# Design review: a minibinder for a bacterial DUF2203 domain-containing protein

Target sequence: MTIETKYFTPLEACNTLPLVKKIVKDILDTSREMKLLADDFGVKDINNNPRLRKMADEINGFISELEEIGCFYKDWNFTIGLVDFPAVIDNREVMLCWKSDEDDIKFYHDIDSGYSGRKPIPEEYLNS

Starting binder, 63 residues: NFDFSKLTLNFSEFLIALAKLDKEDQKELLREVGKEFTIDELILFAVVFGPDFDEELEEVFER

A model of the two together, with the target as the first chain:
Amino acid sequence: MTIETKYFTPLEACNTLPLVKKIVKDILDTSREMKLLADDFGVKDINNNPRLRKMADEINGFISELEEIGCFYKDWNFTIGLVDFPAVIDNREVMLCWKSDEDDIKFYHDIDSGYSGRKPIPEEYLNS
Amino acid sequence: NFDFSKLTLNFSEFLIALAKLDKEDQKELLREVGKEFTIDELILFAVVFGPDFDEELEEVFER
Repeated sequence: MTIETKYFTPLEACNTLPLVKKIVKDILDTSREMKLLADDFGVKDINNNPRLRKMADEINGFISELEEIGCFYKDWNFTIGLVDFPAVIDNREVMLCWKSDEDDIKFYHDIDSGYSGRKPIPEEYLNS
Repeated sequence: NFDFSKLTLNFSEFLIALAKLDKEDQKELLREVGKEFTIDELILFAVVFGPDFDEELEEVFER
């Protein structure tokens, strides 16, 4: 049994965004702390540090929280925070796309194109 | 086959091997072995080393 994809309208995604922002902040804060701690270790020692491993597990948990909401974390460098929300625009499946320095969700991209292909959401869809 | 049969590399062995390789070989090693690591191990790697491995990490995480 697979979990079905939730599709968001832009309004639903924007109403969800305050919660998503909090989770992404936790991811990015934990990542920053991990980087600072890792600077104290050589390469061979980072895997044996229980605190680093615990923080990695915490980030995994935060990513799972986003997935339970129905959206997907996409920044695999853990530096900027990027989240996709599945949606339908013009009868096509797309991803609404939010980057953590943006106040609101105003862009989408096609499934295949990722962040680099993002386009503004047409105004007529933003309050639907 | 035998030339590229994988010795089982645990995550610590992978990290040590990376230190001996140039950037292109590091990327290829991650593609070859990264799918075998736990999500927690991948997150640890990505946070500590990630900026140079964007495409490879996307492939490994998204699989």

The target site combines a helical, largely nonpolar surface, including Met34, Ile46, Leu52, Ala56 and Ile59, with a loop carrying Lys74, Trp76, Asn77 and Phe78. Binder helix 3 covers the nonpolar surface, helix 4 meets the loop, and helix 1 lies beside target Asn47.

All structures here, and every gain, loss or tie, are computed rather than measured. Each candidate is built from and compared with the reference, the best design so far.

## 1. D40H, I43F, P51Y

The candidate containing D40H, I43F and P51Y is predicted to bind far more loosely, with no reliable placement. Binder Ile43 normally fits against target Ala56, Ile59, Asn60 and Phe78. Phenylalanine may crowd that space, outweighing any relief of repulsion between binder Asp40 and target Asp57, but the changes cannot be separated.

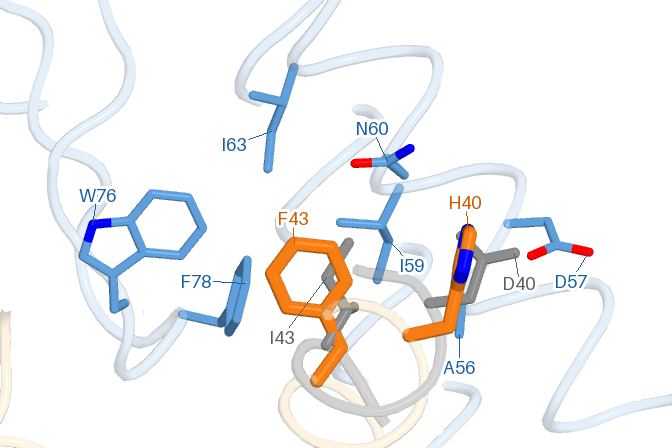
I43F and D40H near target Asp57, Asn60 and Phe78, with old side chains gray, new ones orange and target residues blue. In every panel, a dashed line is a polar contact in that particular model; the text goes by what most predictions agree on, which may be fewer bonds.

## 2. S12K, L44N, G50S

With S12K, L44N and G50S, modelled binding is much weaker and no convincing complex forms. Binder Leu44 rests on target Met34, Ile46 and Leu52, plausibly poor partners for a polar amide. Replacing binder Ser12, which hydrogen-bonds to target Asn47, may also contribute.

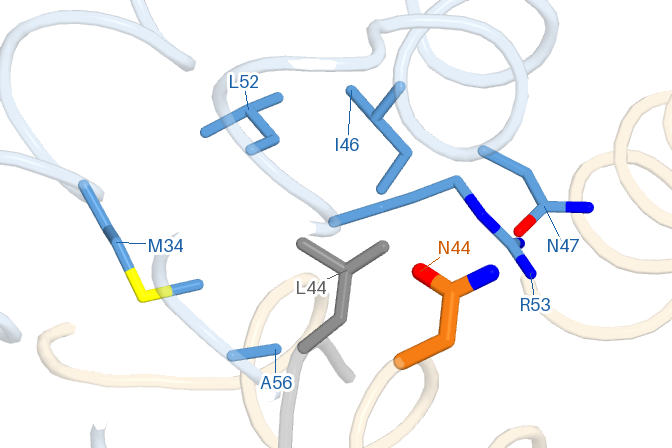
L44N overlaid on the earlier pose, near target Met34, Ile46 and Leu52.

## 3. F11Y, V47S, F61P

Together, F11Y, V47S and F61P are expected to be very detrimental, leaving the binding mode unresolved. Binder Val47 and Phe61 both contact target Phe78 in the reference. Serine offers less nonpolar surface, and proline could distort helix 4.

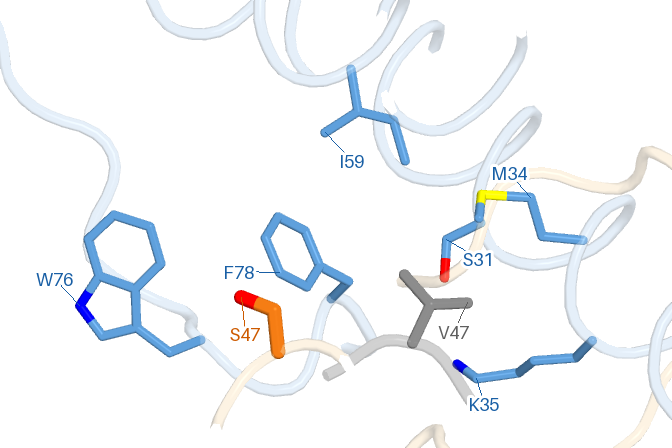
V47S overlaid on the earlier pose, near target Met34, Lys35 and Phe78.

## 4. F11R

F11R renders the binder far less potent in the prediction, with no dependable pose. Binder Phe11 lies against target Asn47, a modest contact for so large a loss. The ring may also support the binder's own fold.

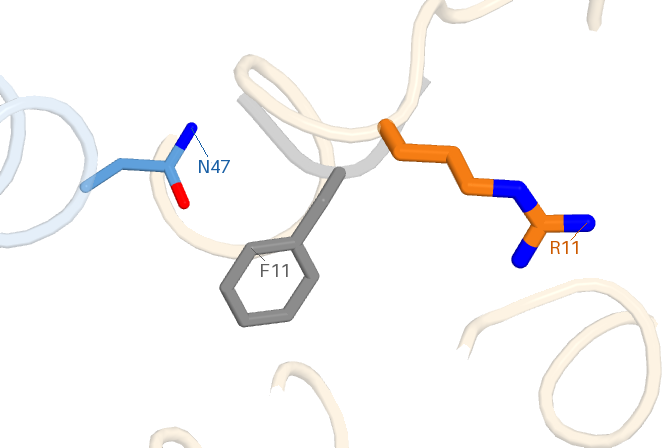
F11R beside target Asn47.

## 5. I39M

The sequence containing I39M is predicted to bind more tightly. On binder helix 3, Met39 keeps isoleucine's contact with target Asn60 and adds target Trp76. The longer, flexible side chain probably helps by reaching the indole ring. This candidate becomes the reference.

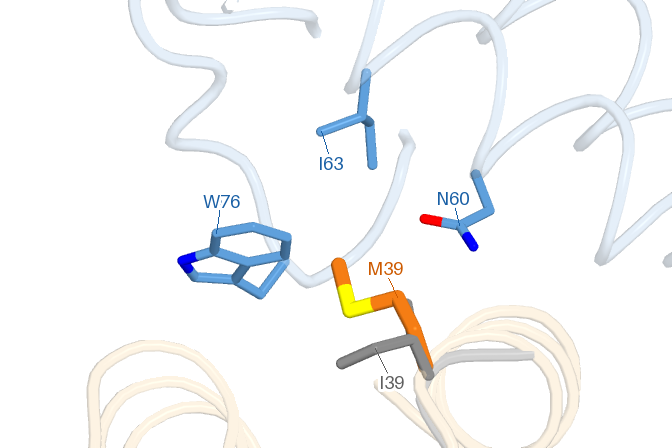
I39M near target Asn60, Ile63 and Trp76.

## 6. S12L, A46G, E55D

As for S12L, A46G and E55D, computed binding tightens, and all three carry forward. Binder Leu12 replaces a hydrogen bond to target Asn47 with packing, Gly46 gives up alanine's firm contact with target Phe78, and binder position 55 stays off the interface.

Elsewhere, binder Asp40, Pro51 and Leu57 gain contact with target Ala56, Asn77 and Trp76 respectively, while binder Phe11 and Val48 lose some packing. Removing a methyl group may let the target loop settle closer, though no change is isolated.

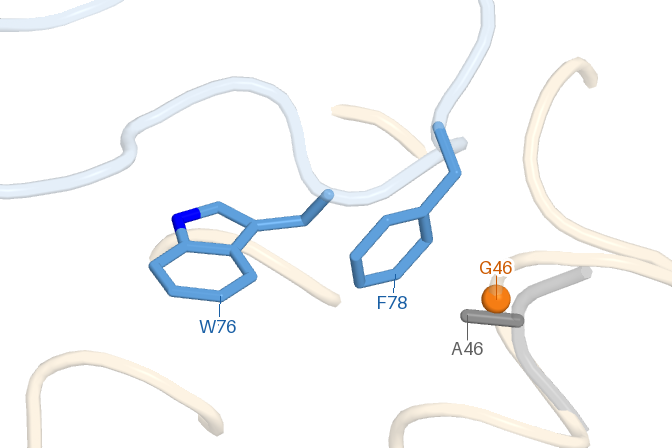
A46G beside target Trp76 and Phe78.

## 7. A17L, V47I, E58K

A17L, V47I and E58K are predicted to harm binding severely, and no credible pose emerges. In the reference, binder Ala17 has no steady target contact and Glu58 only grazes target Trp76. Binder Val47 is surrounded by target Ser31, Met34, Lys35 and Phe78, so even one extra carbon may be too much.

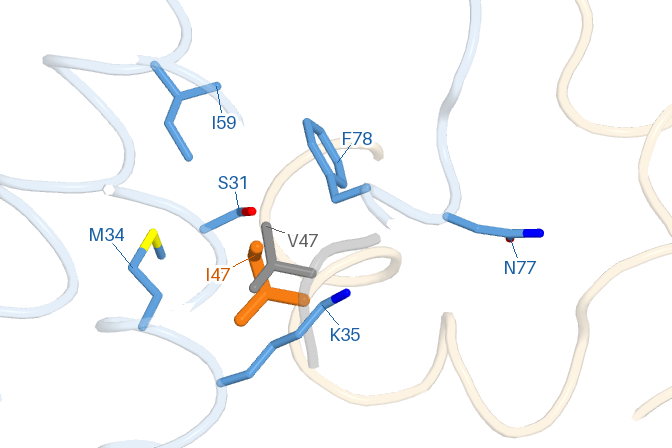
V47I among target Ser31, Met34, Lys35 and Phe78.

## 8. L12E, E41Q, E62Q

L12E, E41Q and E62Q lower the binder's predicted potency. The neutral glutamines lose the salt bridges from binder Glu41 to target Arg53 and from binder Glu62 to target Lys74, along with Glu62's hold on target Trp76. Binder Glu12 only brushes target Asn47. Lost charge pairing and lost packing could both matter.

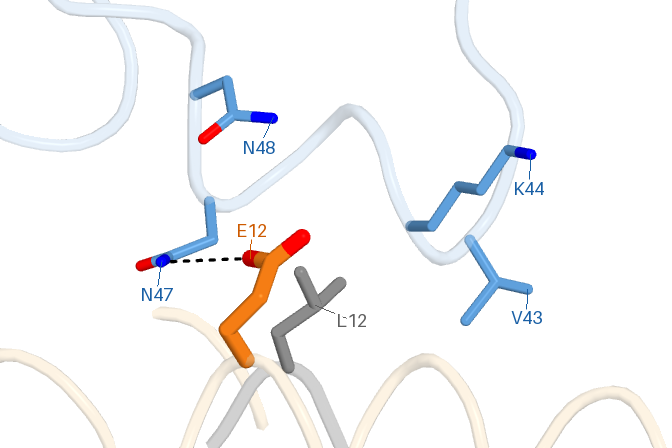
L12E near target Lys44, Asn47 and Asn48.

## 9. G46N, G50N, E62I

The candidate carrying G46N, G50N and E62I is modelled as binding far more loosely, without a settled placement. Isoleucine cannot reproduce binder Glu62's polar bonds to target Lys74 and Trp76. The asparagines also add bulk where binder glycines skim the target loop.

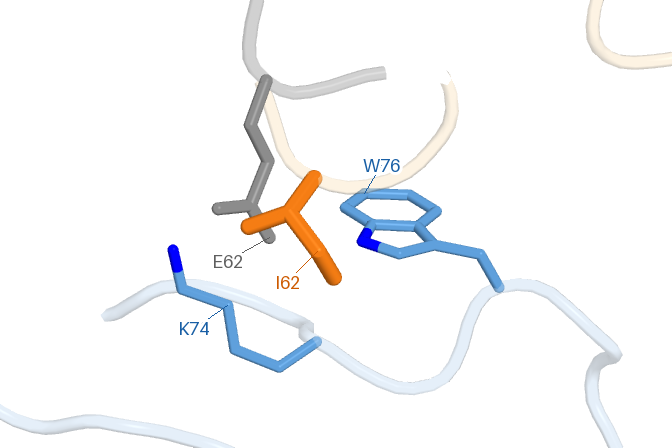
E62I overlaid on the earlier pose, near target Lys74 and Trp76.

## 10. I43F, V47Y, F61I

For I43F, V47Y and F61I, predicted binding is much weaker and the pose is uncertain. All three original binder residues touch target Phe78. Two new rings on helix 3 probably overfill this region, while helix 4 loses an aromatic partner for the loop.

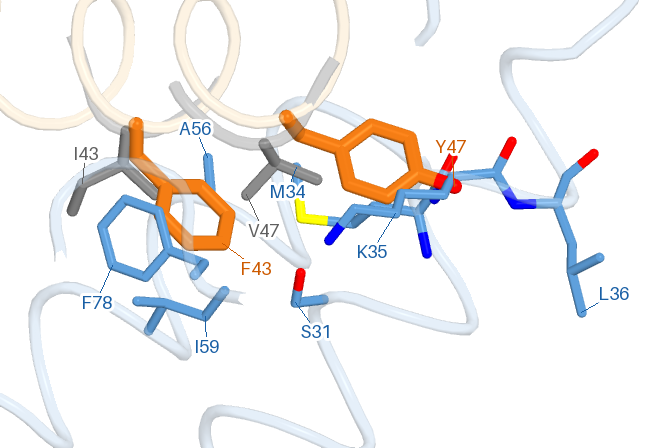
V47Y and I43F overlaid on the earlier pose, near target Met34, Ile59 and Phe78.

## 11. G46M, G50N, P51L

G46M, G50N and P51L are expected to be detrimental relative to the reference. Binder Met46 reaches target Phe78, but binder Phe61 loses that ring and Leu57 loses target Trp76. Binder Leu51 scarcely meets target Asn77, whose hydrogen bond to binder Asp54 disappears. Methionine may gain its contact at the expense of helix 4.

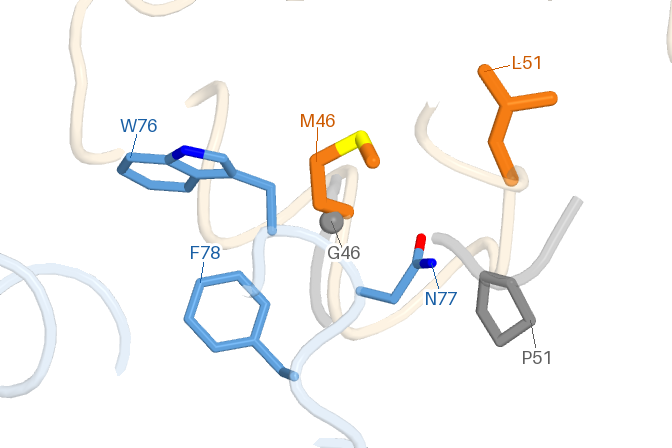
G46M and P51L beside target Trp76, Asn77 and Phe78.

## 12. F11N, G46M, P51S

F11N, G46M and P51S sharply reduce computed potency, leaving no trustworthy pose. Methionine again adds bulk by the target loop, and serine replaces binder Pro51 against target Asn77. Given the F11R result, losing the binder's Phe11 ring may explain the steeper fall than in candidate 11.

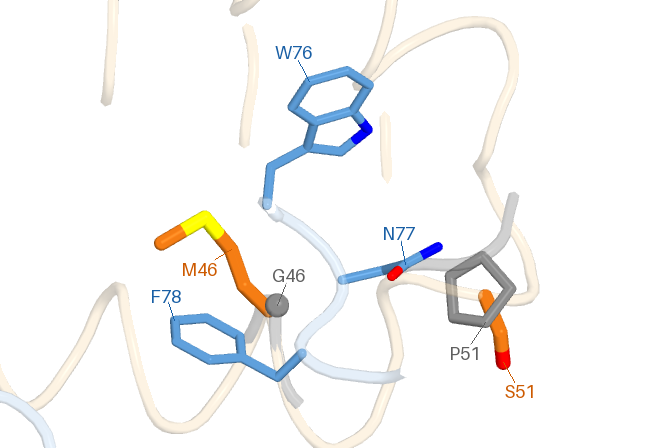
G46M and P51S beside target Trp76, Asn77 and Phe78.

## 13. L15M

The sequence with L15M is predicted to bind more loosely. On binder helix 1, Met15 keeps target Val43 and adds Asn47, but binder Phe49 and Pro51 lose their packing against target Ile46 and Asn77 respectively. Leucine's branched shape may seat the binder better.

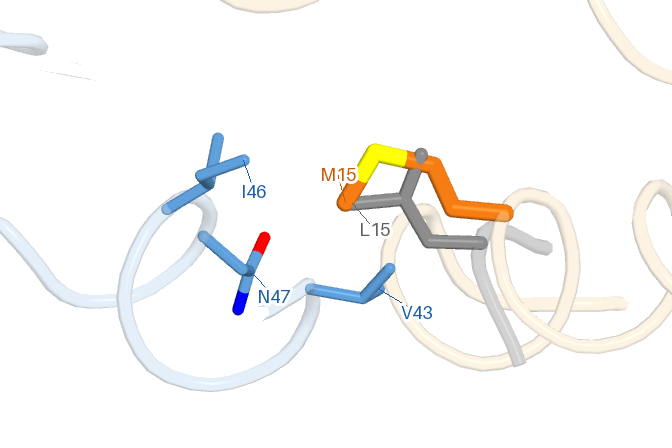
L15M near target Val43, Ile46 and Asn47.

## 14. M39F

With M39F, modelled binding about matches the reference, which keeps methionine. Binder Met39 touches target Asn60, Ile63 and Trp76, whereas phenylalanine retains only Asn60. The contacts do not explain the tie.

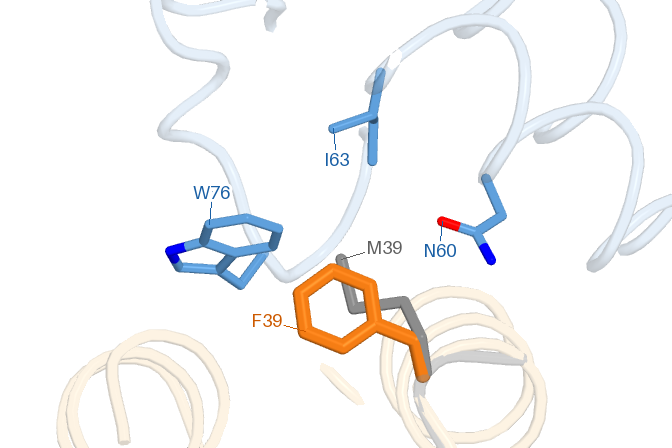
M39F near target Asn60, Ile63 and Trp76.

## 15. L15A

L15A is expected to be strongly detrimental to binding. Alanine loses leucine's contact with target Val43, and binder Leu12 comes off target Asn47. Together with L15M, this suggests that the position needs both bulk and a particular shape.

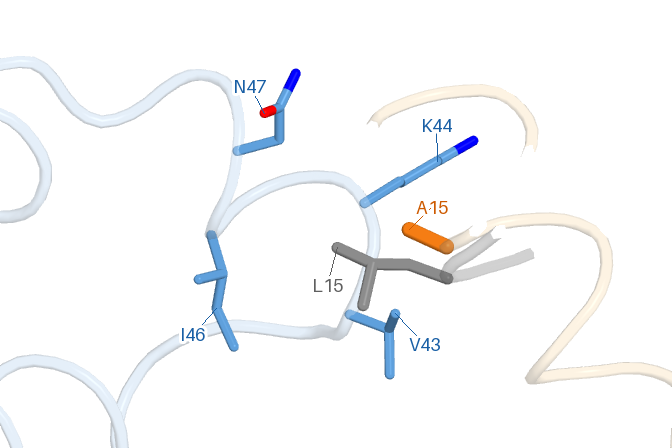
L15A near target Val43, Lys44, Ile46 and Asn47.

## 16. S5K, I16E, P51E

S5K, I16E and P51E raise predicted potency, and all three enter the reference. Binder position 5 remains off the interface, position 16 still grazes target Val43, and Glu51 touches target Asn77 less than proline does. These contacts do not account for the gain. Added surface charge may suit solvent exposure or improve longer-range electrostatics.

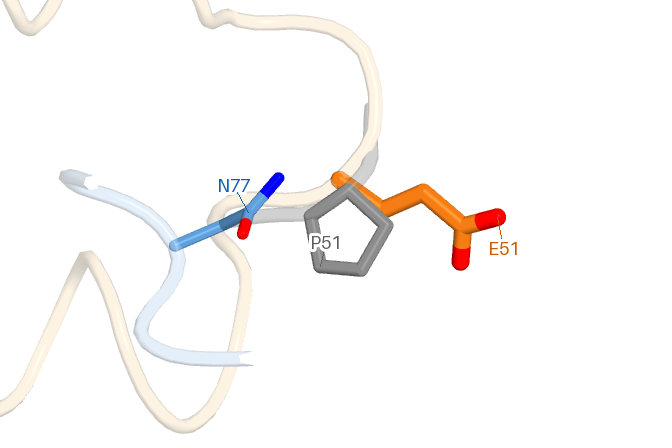
P51E beside target Asn77.

## 17. E41Q, L57K, F61L

The candidate containing E41Q, L57K and F61L is predicted to bind far more loosely. Binder Lys57 adds hydrogen bonds to target Asn77 and the Trp76 backbone. However, binder Leu61 misses target Phe78, and the salt bridges to target Arg53 and Lys74 both vanish. The new bonds apparently cannot compensate.

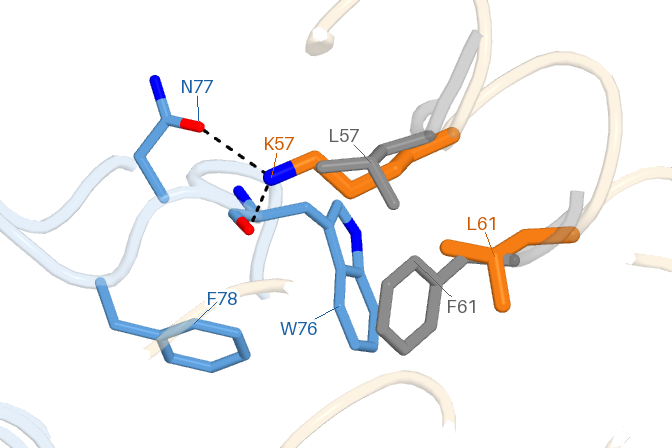
L57K and F61L near target Trp76, Asn77 and Phe78.

## 18. F11V

With F11V, computed binding is much weaker. Binder Phe11 only brushes target Asn47 and Arg53, and valine makes no steady contact, so the interface explains little. Since arginine also fares badly, the ring may brace the binder itself.

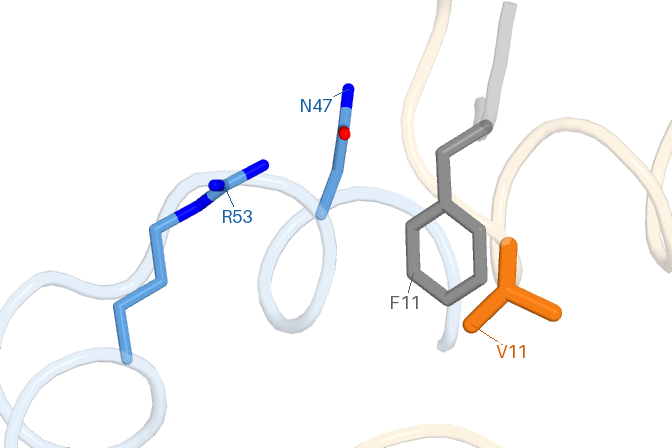
F11V near target Asn47 and Arg53.

## The resulting design

Candidate 16 is best overall and is predicted to bind far better than the start. It carries S5K, S12L, I16E, I39M, A46G, P51E and E55D.

Final sequence: NFDFKKLTLNFLEFLEALAKLDKEDQKELLREVGKEFTMDELILFGVVFGEDFDDELEEVFER

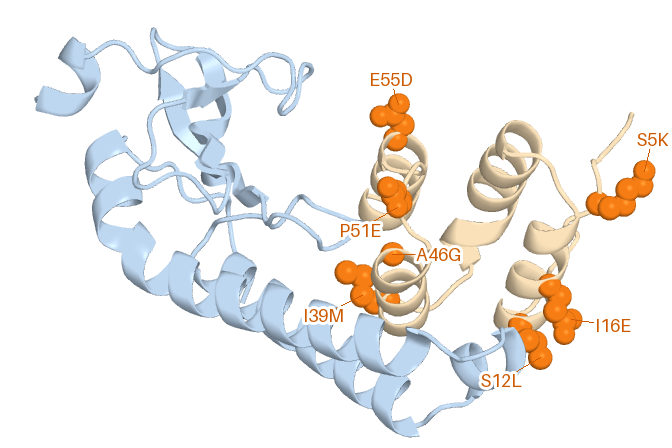
The final complex, with the target pale blue, the binder pale orange and changed side chains as orange spheres.

## What this target wants

The predictions favor an aliphatic face on binder helix 3, with Ile43, Leu44 and Val47 covering the target's nonpolar surface. Methionine at binder position 39 reaches target Trp76, though phenylalanine does about as well.

At the target loop, they favor binder Leu57 and Phe61 against the aromatic rings and binder Asp54 hydrogen-bonded to target Asn77, probably helped by a small residue at binder position 46. Binder Glu41 and Glu62 supply negative partners for target Arg53 and Lys74. On helix 1, single changes support keeping Phe11 and Leu15.

The predictions argue against enlarging binder positions 43, 46 or 47, making 44 or 47 polar, removing the Phe61 ring, or neutralizing the paired glutamates. Each of those cautions rests on changes made in combination.